# Designing a minibinder against a MoaD/ThiS family protein

The site on this MoaD/ThiS family protein, from a Rhodanobacteraceae bacterium, posed a mixed chemical problem. A helical binder had to cover aromatic and aliphatic side chains on the target's strands while also meeting an arginine and the polar backbone of the surrounding loops.

Target sequence: MATLTLPQGMRAVTGGASIRLPAGKPLADALRSLGETHPVLDPLLMPGGGLAAGLYLFINRVPMAWSVAASRPLAETDDVVVVQPLSGG

Starting design, a 79-residue minibinder: MSEIEELIKKLKKREDEFARGIEEGKITPEEAEEYGEKQEGDLELVRRLIREEIEDEEVKNILQSEVDEIEREFKSIGN

Predicted complex (target, then binder):
Amino acid sequence: MATLTLPQGMRAVTGGASIRLPAGKPLADALRSLGETHPVLDPLLMPGGGLAAGLYLFINRVPMAWSVAASRPLAETDDVVVVQPLSGG
Amino acid sequence: MSEIEELIKKLKKREDEFARGIEEGKITPEEAEEYGEKQEGDLELVRRLIREEIEDEEVKNILQSEVDEIEREFKSIGN
């Protein structure tokens, strides 16, 4: 399974920094599956079916635009990090 | 007044540096968090200075709108 690291402000929802994501499917589908098990995350991460404004996606420590990352199949070794630089106070 | 102008310049410069780092793939997740922390601190500071030091309401509104736009632009980098 790939690993998802959430922004600091969302970690209380999951009880930790990291969540497992199913490999072998596009990132968008994996994140949608996450919304089924953690419904509070869906409006925080993907309020309109795409990555929320102000969130930045890094795959294997390299920034990747949502338009490219959404359809990218996840590998078992992928390290997915979401960063929220401006938390909004 | 020059402190407010300097902060606005700093906010814009940091936005340009962040955008370049994202575009070139040369920024780490930790660096992105650091850019955000500095930007958030300077946004808070400049908004406070505008509120406290600018007496002309029209000038205050113009400056706050400029700061609001800078914040929105930062959030949209990489889209």

Every structure and outcome here came from computational prediction, and none from an assay. All mutations were in the binder, and each mutant was made from and compared with the running best.

## The aromatic face and its borders

In the starting model, binder Phe18 and Ile77 lay against target Tyr56, while Ile27, Pro29 and Ala32 covered target Phe58. Binder Glu30 paired with target Arg61, and the second and third helices gathered around target Leu86.

Substituting Phe18 to Arg, Ile27 to Gln, Glu37 to Val and Glu71 to Ala greatly reduced predicted affinity. No reliable pose emerged. Polar side chains had replaced hydrophobic partners of target Tyr56 and Phe58, a plausible cause, though no mutation was tested alone.

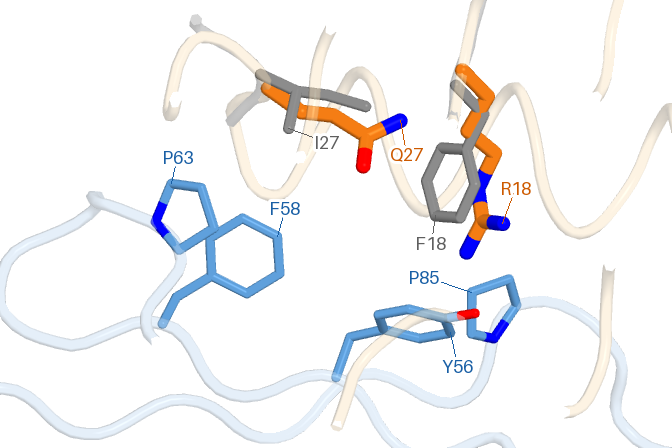
Phe18 to Arg and Ile27 to Gln, laid onto the earlier pose near target Tyr56 and Phe58, with old side chains gray, new ones orange and target residues blue. The close-ups each come from a single predicted structure, whose polar contacts are dashed; the text goes by what most predictions agree on, which may be fewer bonds.

With Ile22 to Val, Glu33 to Gln, Glu40 to Gln and Ser76 to Met, modelled recognition of the target deteriorated. Gln33 still rested on target Val83, but Gln40 lacked the glutamate's hydrogen bonds to target Ser87, and binder Pro29 slipped off target Val81. Either loss may have contributed.

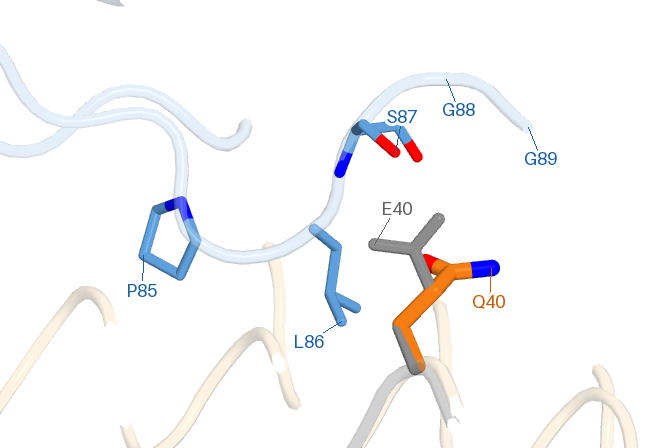
Glu40 to Gln beside target Leu86, Ser87 and Gly88.

Set against the running best, the mutant with Ile22 to Leu, Pro29 to Ala, Glu40 to Asp and Ile77 to Met was inferior in predicted binding. Asp40 kept the bonds to target Ser87, and Leu22 gained packing on target Tyr56 and Pro63. However, the smaller Ala29 no longer reached target Arg61 or Val81, binder Glu30 lost its salt bridge, and Met77 lacked the backbone bond to target Tyr56. These losses apparently outweighed the gains.

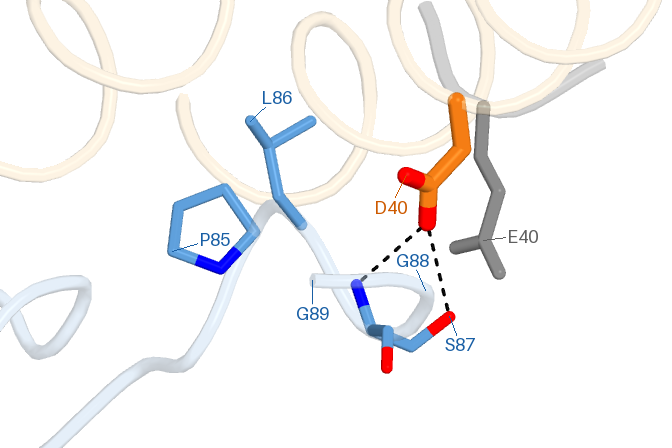
Glu40 to Asp beside target Leu86 and Ser87.

The Gly21 to Ala, Phe74 to Leu mutant showed essentially unchanged computed binding and was not kept. Position 21 stayed off the interface. Leu74 preserved both the packing on target Leu86 and the backbone hydrogen bond to target Tyr56, suggesting that an aromatic ring was dispensable there.

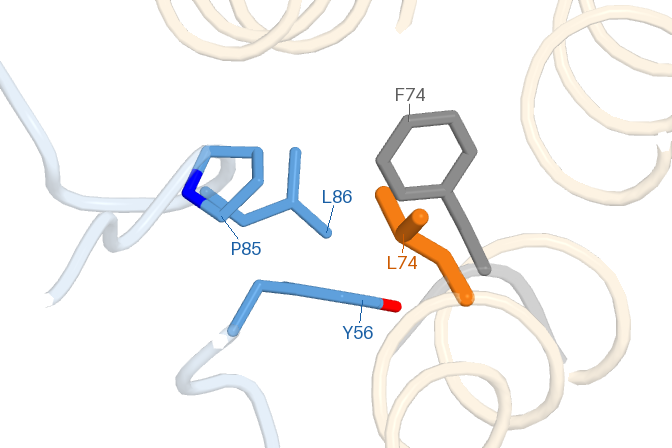
Phe74 to Leu near target Tyr56, Pro85 and Leu86.

Together, Ile27 to Leu, Glu30 to Asp, Gly36 to Ala and Gly78 to Leu sharply lowered predicted affinity. The model gave no trustworthy complex to inspect. A shorter acid might have reached target Arg61 poorly, or a methyl at position 36 might have crowded target Pro85 and Leu86, but both were conjectures.

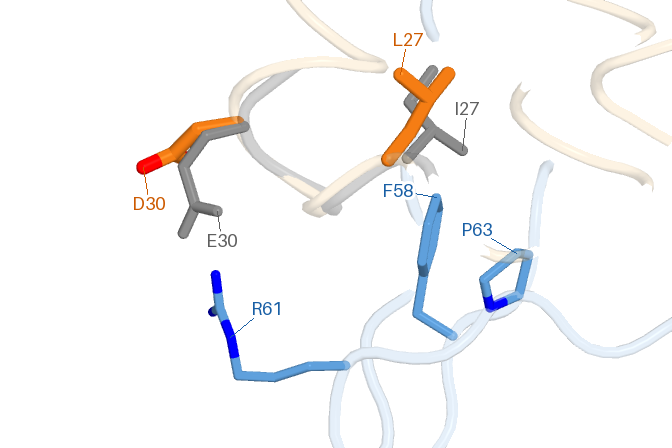
Ile27 to Leu and Glu30 to Asp, laid onto the earlier pose near target Phe58, Arg61 and Pro63.

## The target's loops and the binder's tail

When Ile27 to Val and Lys75 to Asn were made, predicted recognition improved, and this mutant became the running best. Val27 only grazed target Phe58, while binder Ile22 settled onto target Pro63. Asn75 retained the backbone bond and packing with target Gly54 but gave up the lysine's contacts with target Leu86 and Tyr56. Smaller side chains may have let the binder seat better, although the contacts offered no clear explanation.

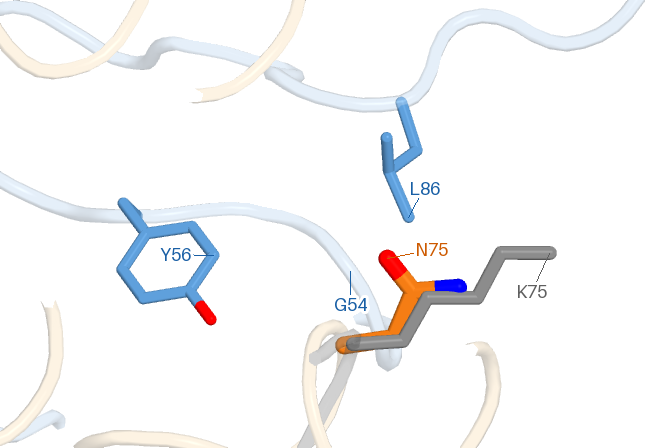
Lys75 to Asn near target Gly54, Tyr56 and Leu86.

The mutant carrying Glu40 to Gln and Gly78 to Leu proved far inferior to the new running best in modelled binding. Leu78 added packing on target Tyr56 and Ala65. Gln40, however, lost the hydrogen bonds to target Ser87 and Gly88, and binder Ile77 lost its backbone bond to target Tyr56. In this background, the added packing seemed not to compensate.

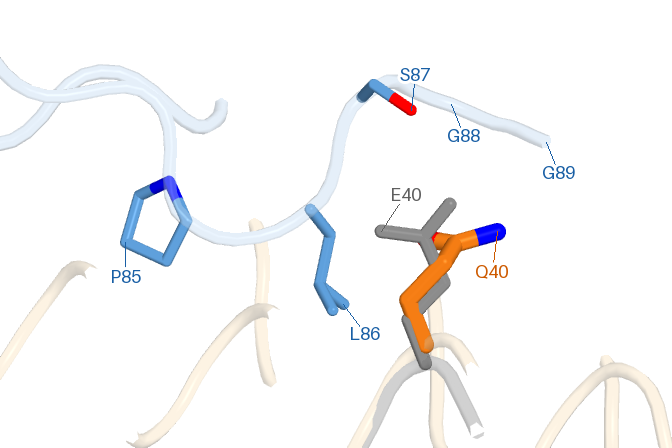
Glu40 to Gln beside target Leu86, Ser87, Gly88 and Gly89.

Pairing Glu31 to Asp with Gly78 to Leu left predicted binding about the same, and the running best stood. Position 31 made no lasting contact. Leu78 lay across target Tyr56, Met64 and Ala65, a suitable surface for a leucine, while binder Glu33 left target Val83. The larger side chain could evidently be accommodated, but brought no net gain here.

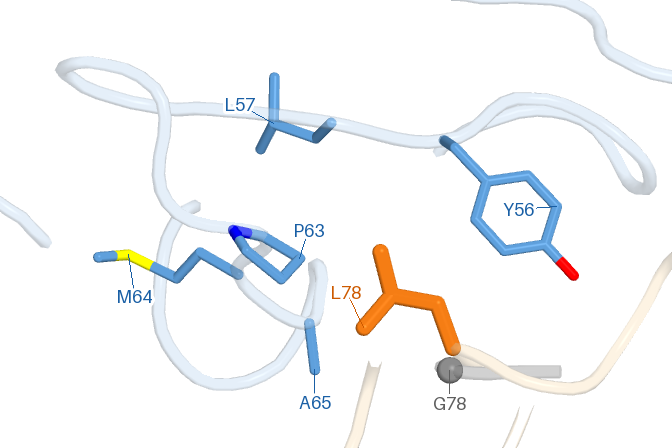
Gly78 to Leu near target Tyr56, Met64 and Ala65.

The Glu71 to Ala and Gly78 to Leu substitutions cut predicted affinity severely. Leu78 packed only on target Tyr56 this time, and position 71 merely brushed target Leu86 before and after. Comparison with the previous mutant cast suspicion on Ala71, but the contacts did not explain so large a drop.

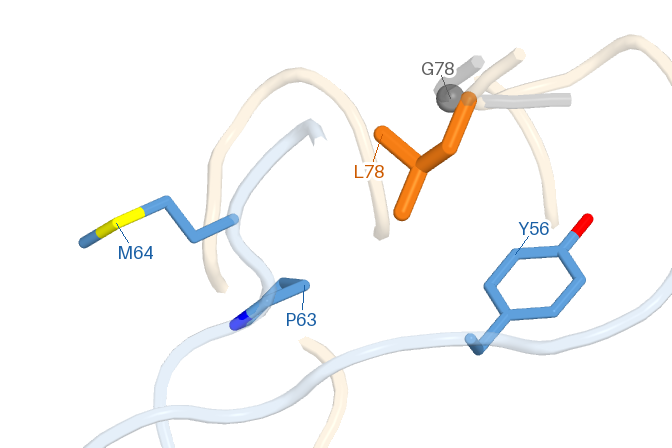
Gly78 to Leu near target Tyr56, Pro63 and Met64.

## The third helix and its neighbors

Once Phe18 to Leu, Glu71 to Lys, Phe74 to Ile and Asn75 to Phe were introduced, computed recognition deteriorated drastically. No dependable pose was found. The mutations had altered binder residues facing target Tyr56, Leu86 and Gly54 all at once, so none could be singled out.

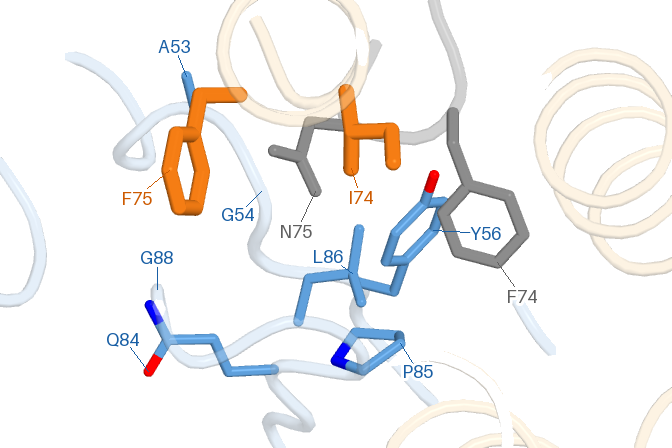
Asn75 to Phe and Phe74 to Ile near target Gly54, Tyr56 and Leu86.

The Phe18 to Met, Phe74 to Val mutant was practically indistinguishable from the running best in predicted binding, and was set aside. Val74 kept the backbone bond to target Tyr56 and the packing on target Leu86. Met18 scarcely reached target Tyr56, but binder Tyr35 moved against it, perhaps offsetting that loss and several others nearby.

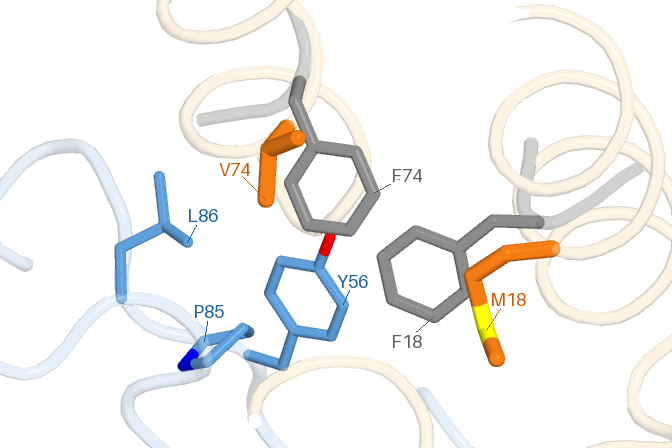
Phe74 to Val and Phe18 to Met near target Tyr56, Pro85 and Leu86.

The mutant with Glu30 to Ser, Glu40 to Asp, Glu71 to Lys and Phe74 to Met showed greatly reduced modelled binding. Asp40 and Lys71 both bonded to target Ser87, and Met74 spread over target Tyr56, Pro85 and Leu86. Short, neutral Ser30 could not maintain the salt bridge to target Arg61, which may have mattered more than those added contacts.

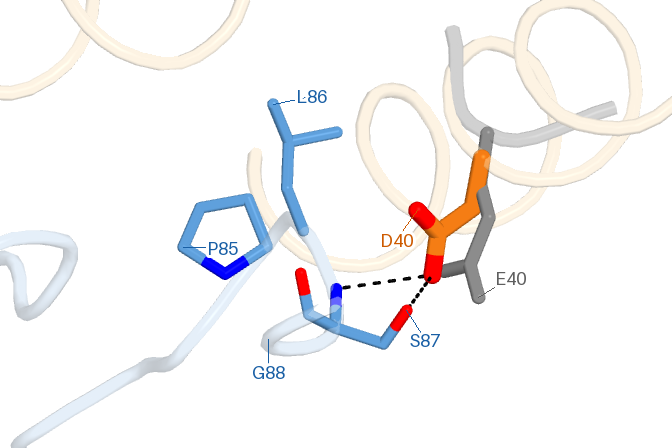
Glu40 to Asp beside target Leu86, Ser87 and Gly88.

Substituting Asn75 to Met and Asn79 to Trp lowered predicted affinity steeply. Trp79 packed broadly on target Tyr56, Leu57, Met64 and Ala65. Meanwhile, Met75 lost the backbone bond to target Gly54, binder Glu40 lost its bonds to the backbone of target Ser87 and Gly88, and binder Leu43 left target Leu86. The added bulk may have pulled the binder out of register.

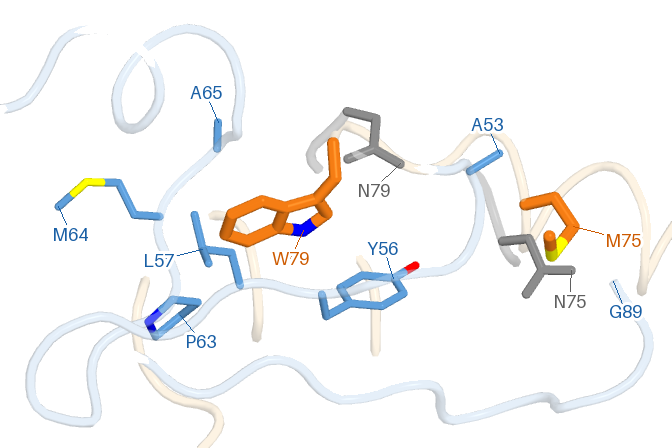
Asn79 to Trp and Asn75 to Met near target Ala53, Tyr56, Met64 and Ala65.

With Phe74 to Leu and Asn75 to Lys, computed recognition became much poorer. Both positions kept their backbone bonds, and Lys75 regained target Leu86, but binder Gln39 and Leu43 withdrew from that leucine. Since Leu74 had been tolerated earlier, the result suggested that Asn suited position 75 better than Lys.

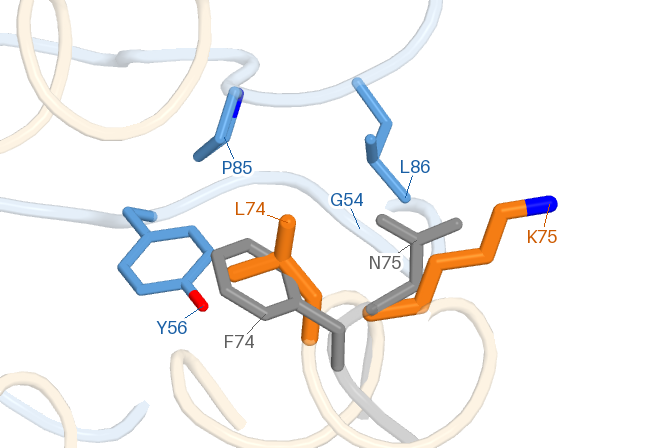
Asn75 to Lys and Phe74 to Leu near target Gly54, Tyr56 and Leu86.

## Surface charges and the second helix

Against the running best, the mutant with Glu15 to Lys, Lys38 to Glu, Glu40 to Gln and Gly78 to Leu was superior in predicted binding, and took its place. Leu78 packed on target Tyr56 and Ala65, while Gln40 again gave up the bonds to target Ser87 and Gly88. Those two mutations had fared very badly by themselves, so the difference lay in the pair of charge reversals. Neither Lys15 nor Glu38 steadily touched the target, so any benefit was presumably indirect, perhaps through the binder's own electrostatics.

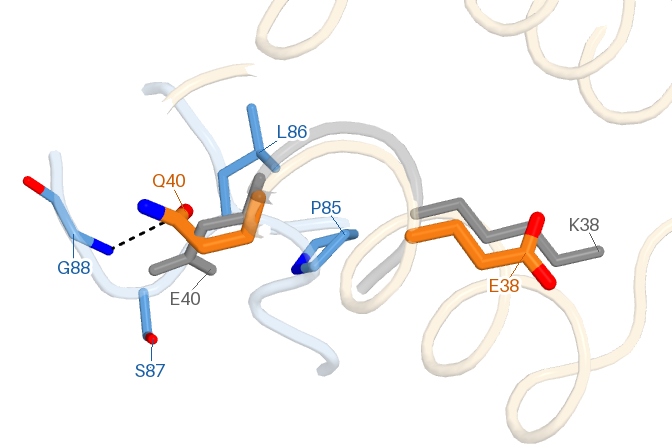
Glu40 to Gln and Lys38 to Glu, with target Leu86, Ser87 and Gly88.

The mutant combining Phe18 to His, Glu30 to Asp, Leu43 to Gln and Phe74 to Met showed far weaker predicted binding. Its pose could not be established. More polar residues had replaced partners of target Tyr56 and Leu86, and the acid facing target Arg61 was shorter, any of which could have hurt.

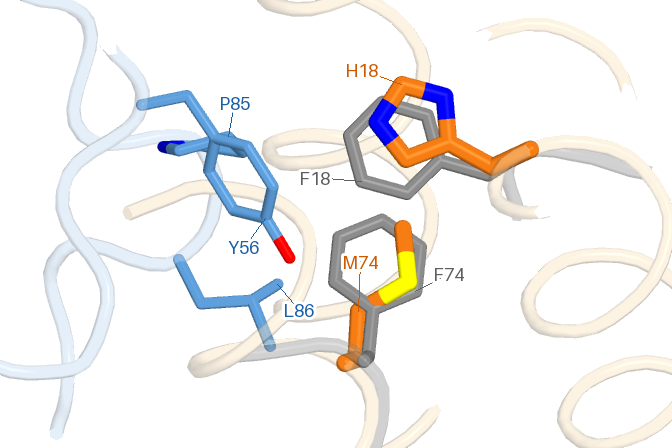
Phe74 to Met and Phe18 to His, laid onto the earlier pose near target Tyr56 and Leu86.

The Pro29 to Phe and Ile77 to Glu substitutions greatly diminished modelled affinity. The binder adopted a different pose. Phe29 still met target Phe58, Arg61 and Val81, but Glu77 abandoned target Tyr56 for target Gln84, Pro85 and Leu86. A carboxylate was probably a poor replacement for isoleucine against the ring, though the bulk of Phe29 may also have contributed.

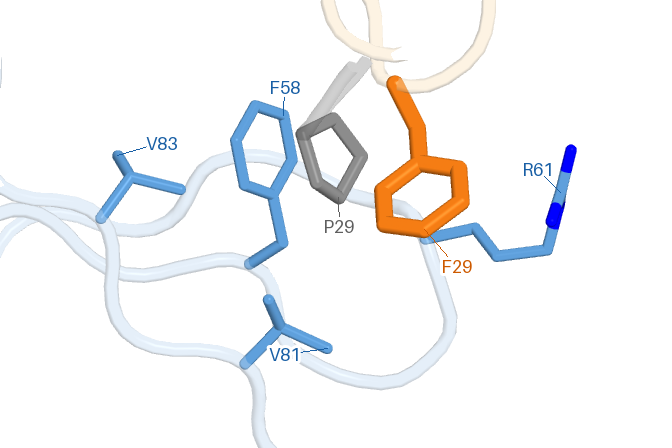
Pro29 to Phe near target Phe58, Arg61, Val81 and Val83.

When Ala32 to Arg and Leu43 to Asp were made, predicted recognition fell heavily. No credible pose remained. Ala32 had packed on target Phe58 and Leu43 on target Leu86, so both mutations put charge on hydrophobic surfaces, probably at a high desolvation cost.

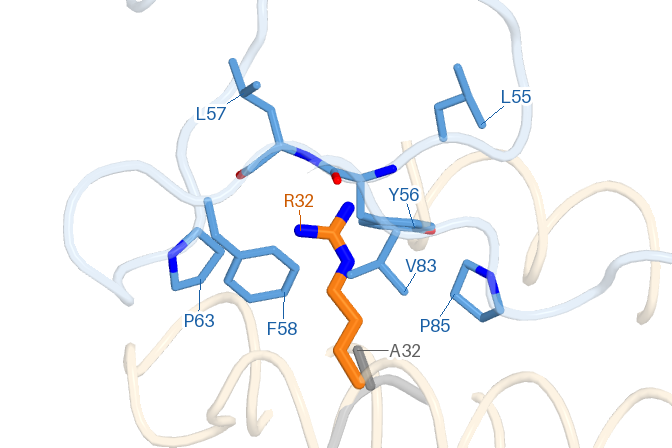
Ala32 to Arg, laid onto the earlier pose near target Tyr56, Phe58 and Val83.

## The overall design and the site's preferences

The best design carried Glu15 to Lys, Ile27 to Val, Lys38 to Glu, Glu40 to Gln, Lys75 to Asn and Gly78 to Leu. Its interface was modelled with confidence, and its predicted binding was far better than that of the start.

Final sequence: MSEIEELIKKLKKRKDEFARGIEEGKVTPEEAEEYGEEQQGDLELVRRLIREEIEDEEVKNILQSEVDEIEREFNSILN

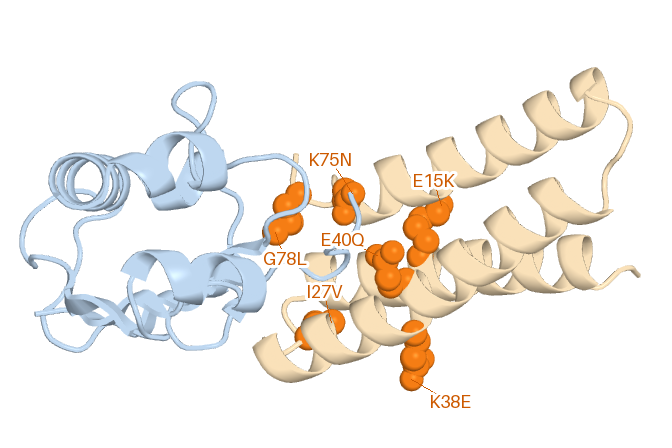
The final complex, with the target pale blue, the binder pale orange and side chains that differ from the start as orange spheres.

The predictions favored hydrophobic cover for target Tyr56, supplied by binder Phe18, Ile22, Ile77 and Leu78, with backbone hydrogen bonds from positions 74, 76 and 77. Around target Phe58 and Arg61, they favored compact Pro29 and Ala32 together with the Glu30 salt bridge. Target Leu86 was served by binder Gln39, Leu43 and a hydrophobic residue at 74, which did not have to be aromatic. Beside target Gly54, the compact Asn75 was preferred. Binder Gln40 and Leu78 were favored only in company with Lys15 and Glu38.

The predictions argued against polar or charged residues at binder positions 18, 32, 43 and 77, long side chains at 75, and replacing Glu30 or Glu71. Each warning came from mutants with several mutations, so the individual assignments remained inferences. Added contacts alone did not reliably improve predicted binding, especially where existing ones were lost.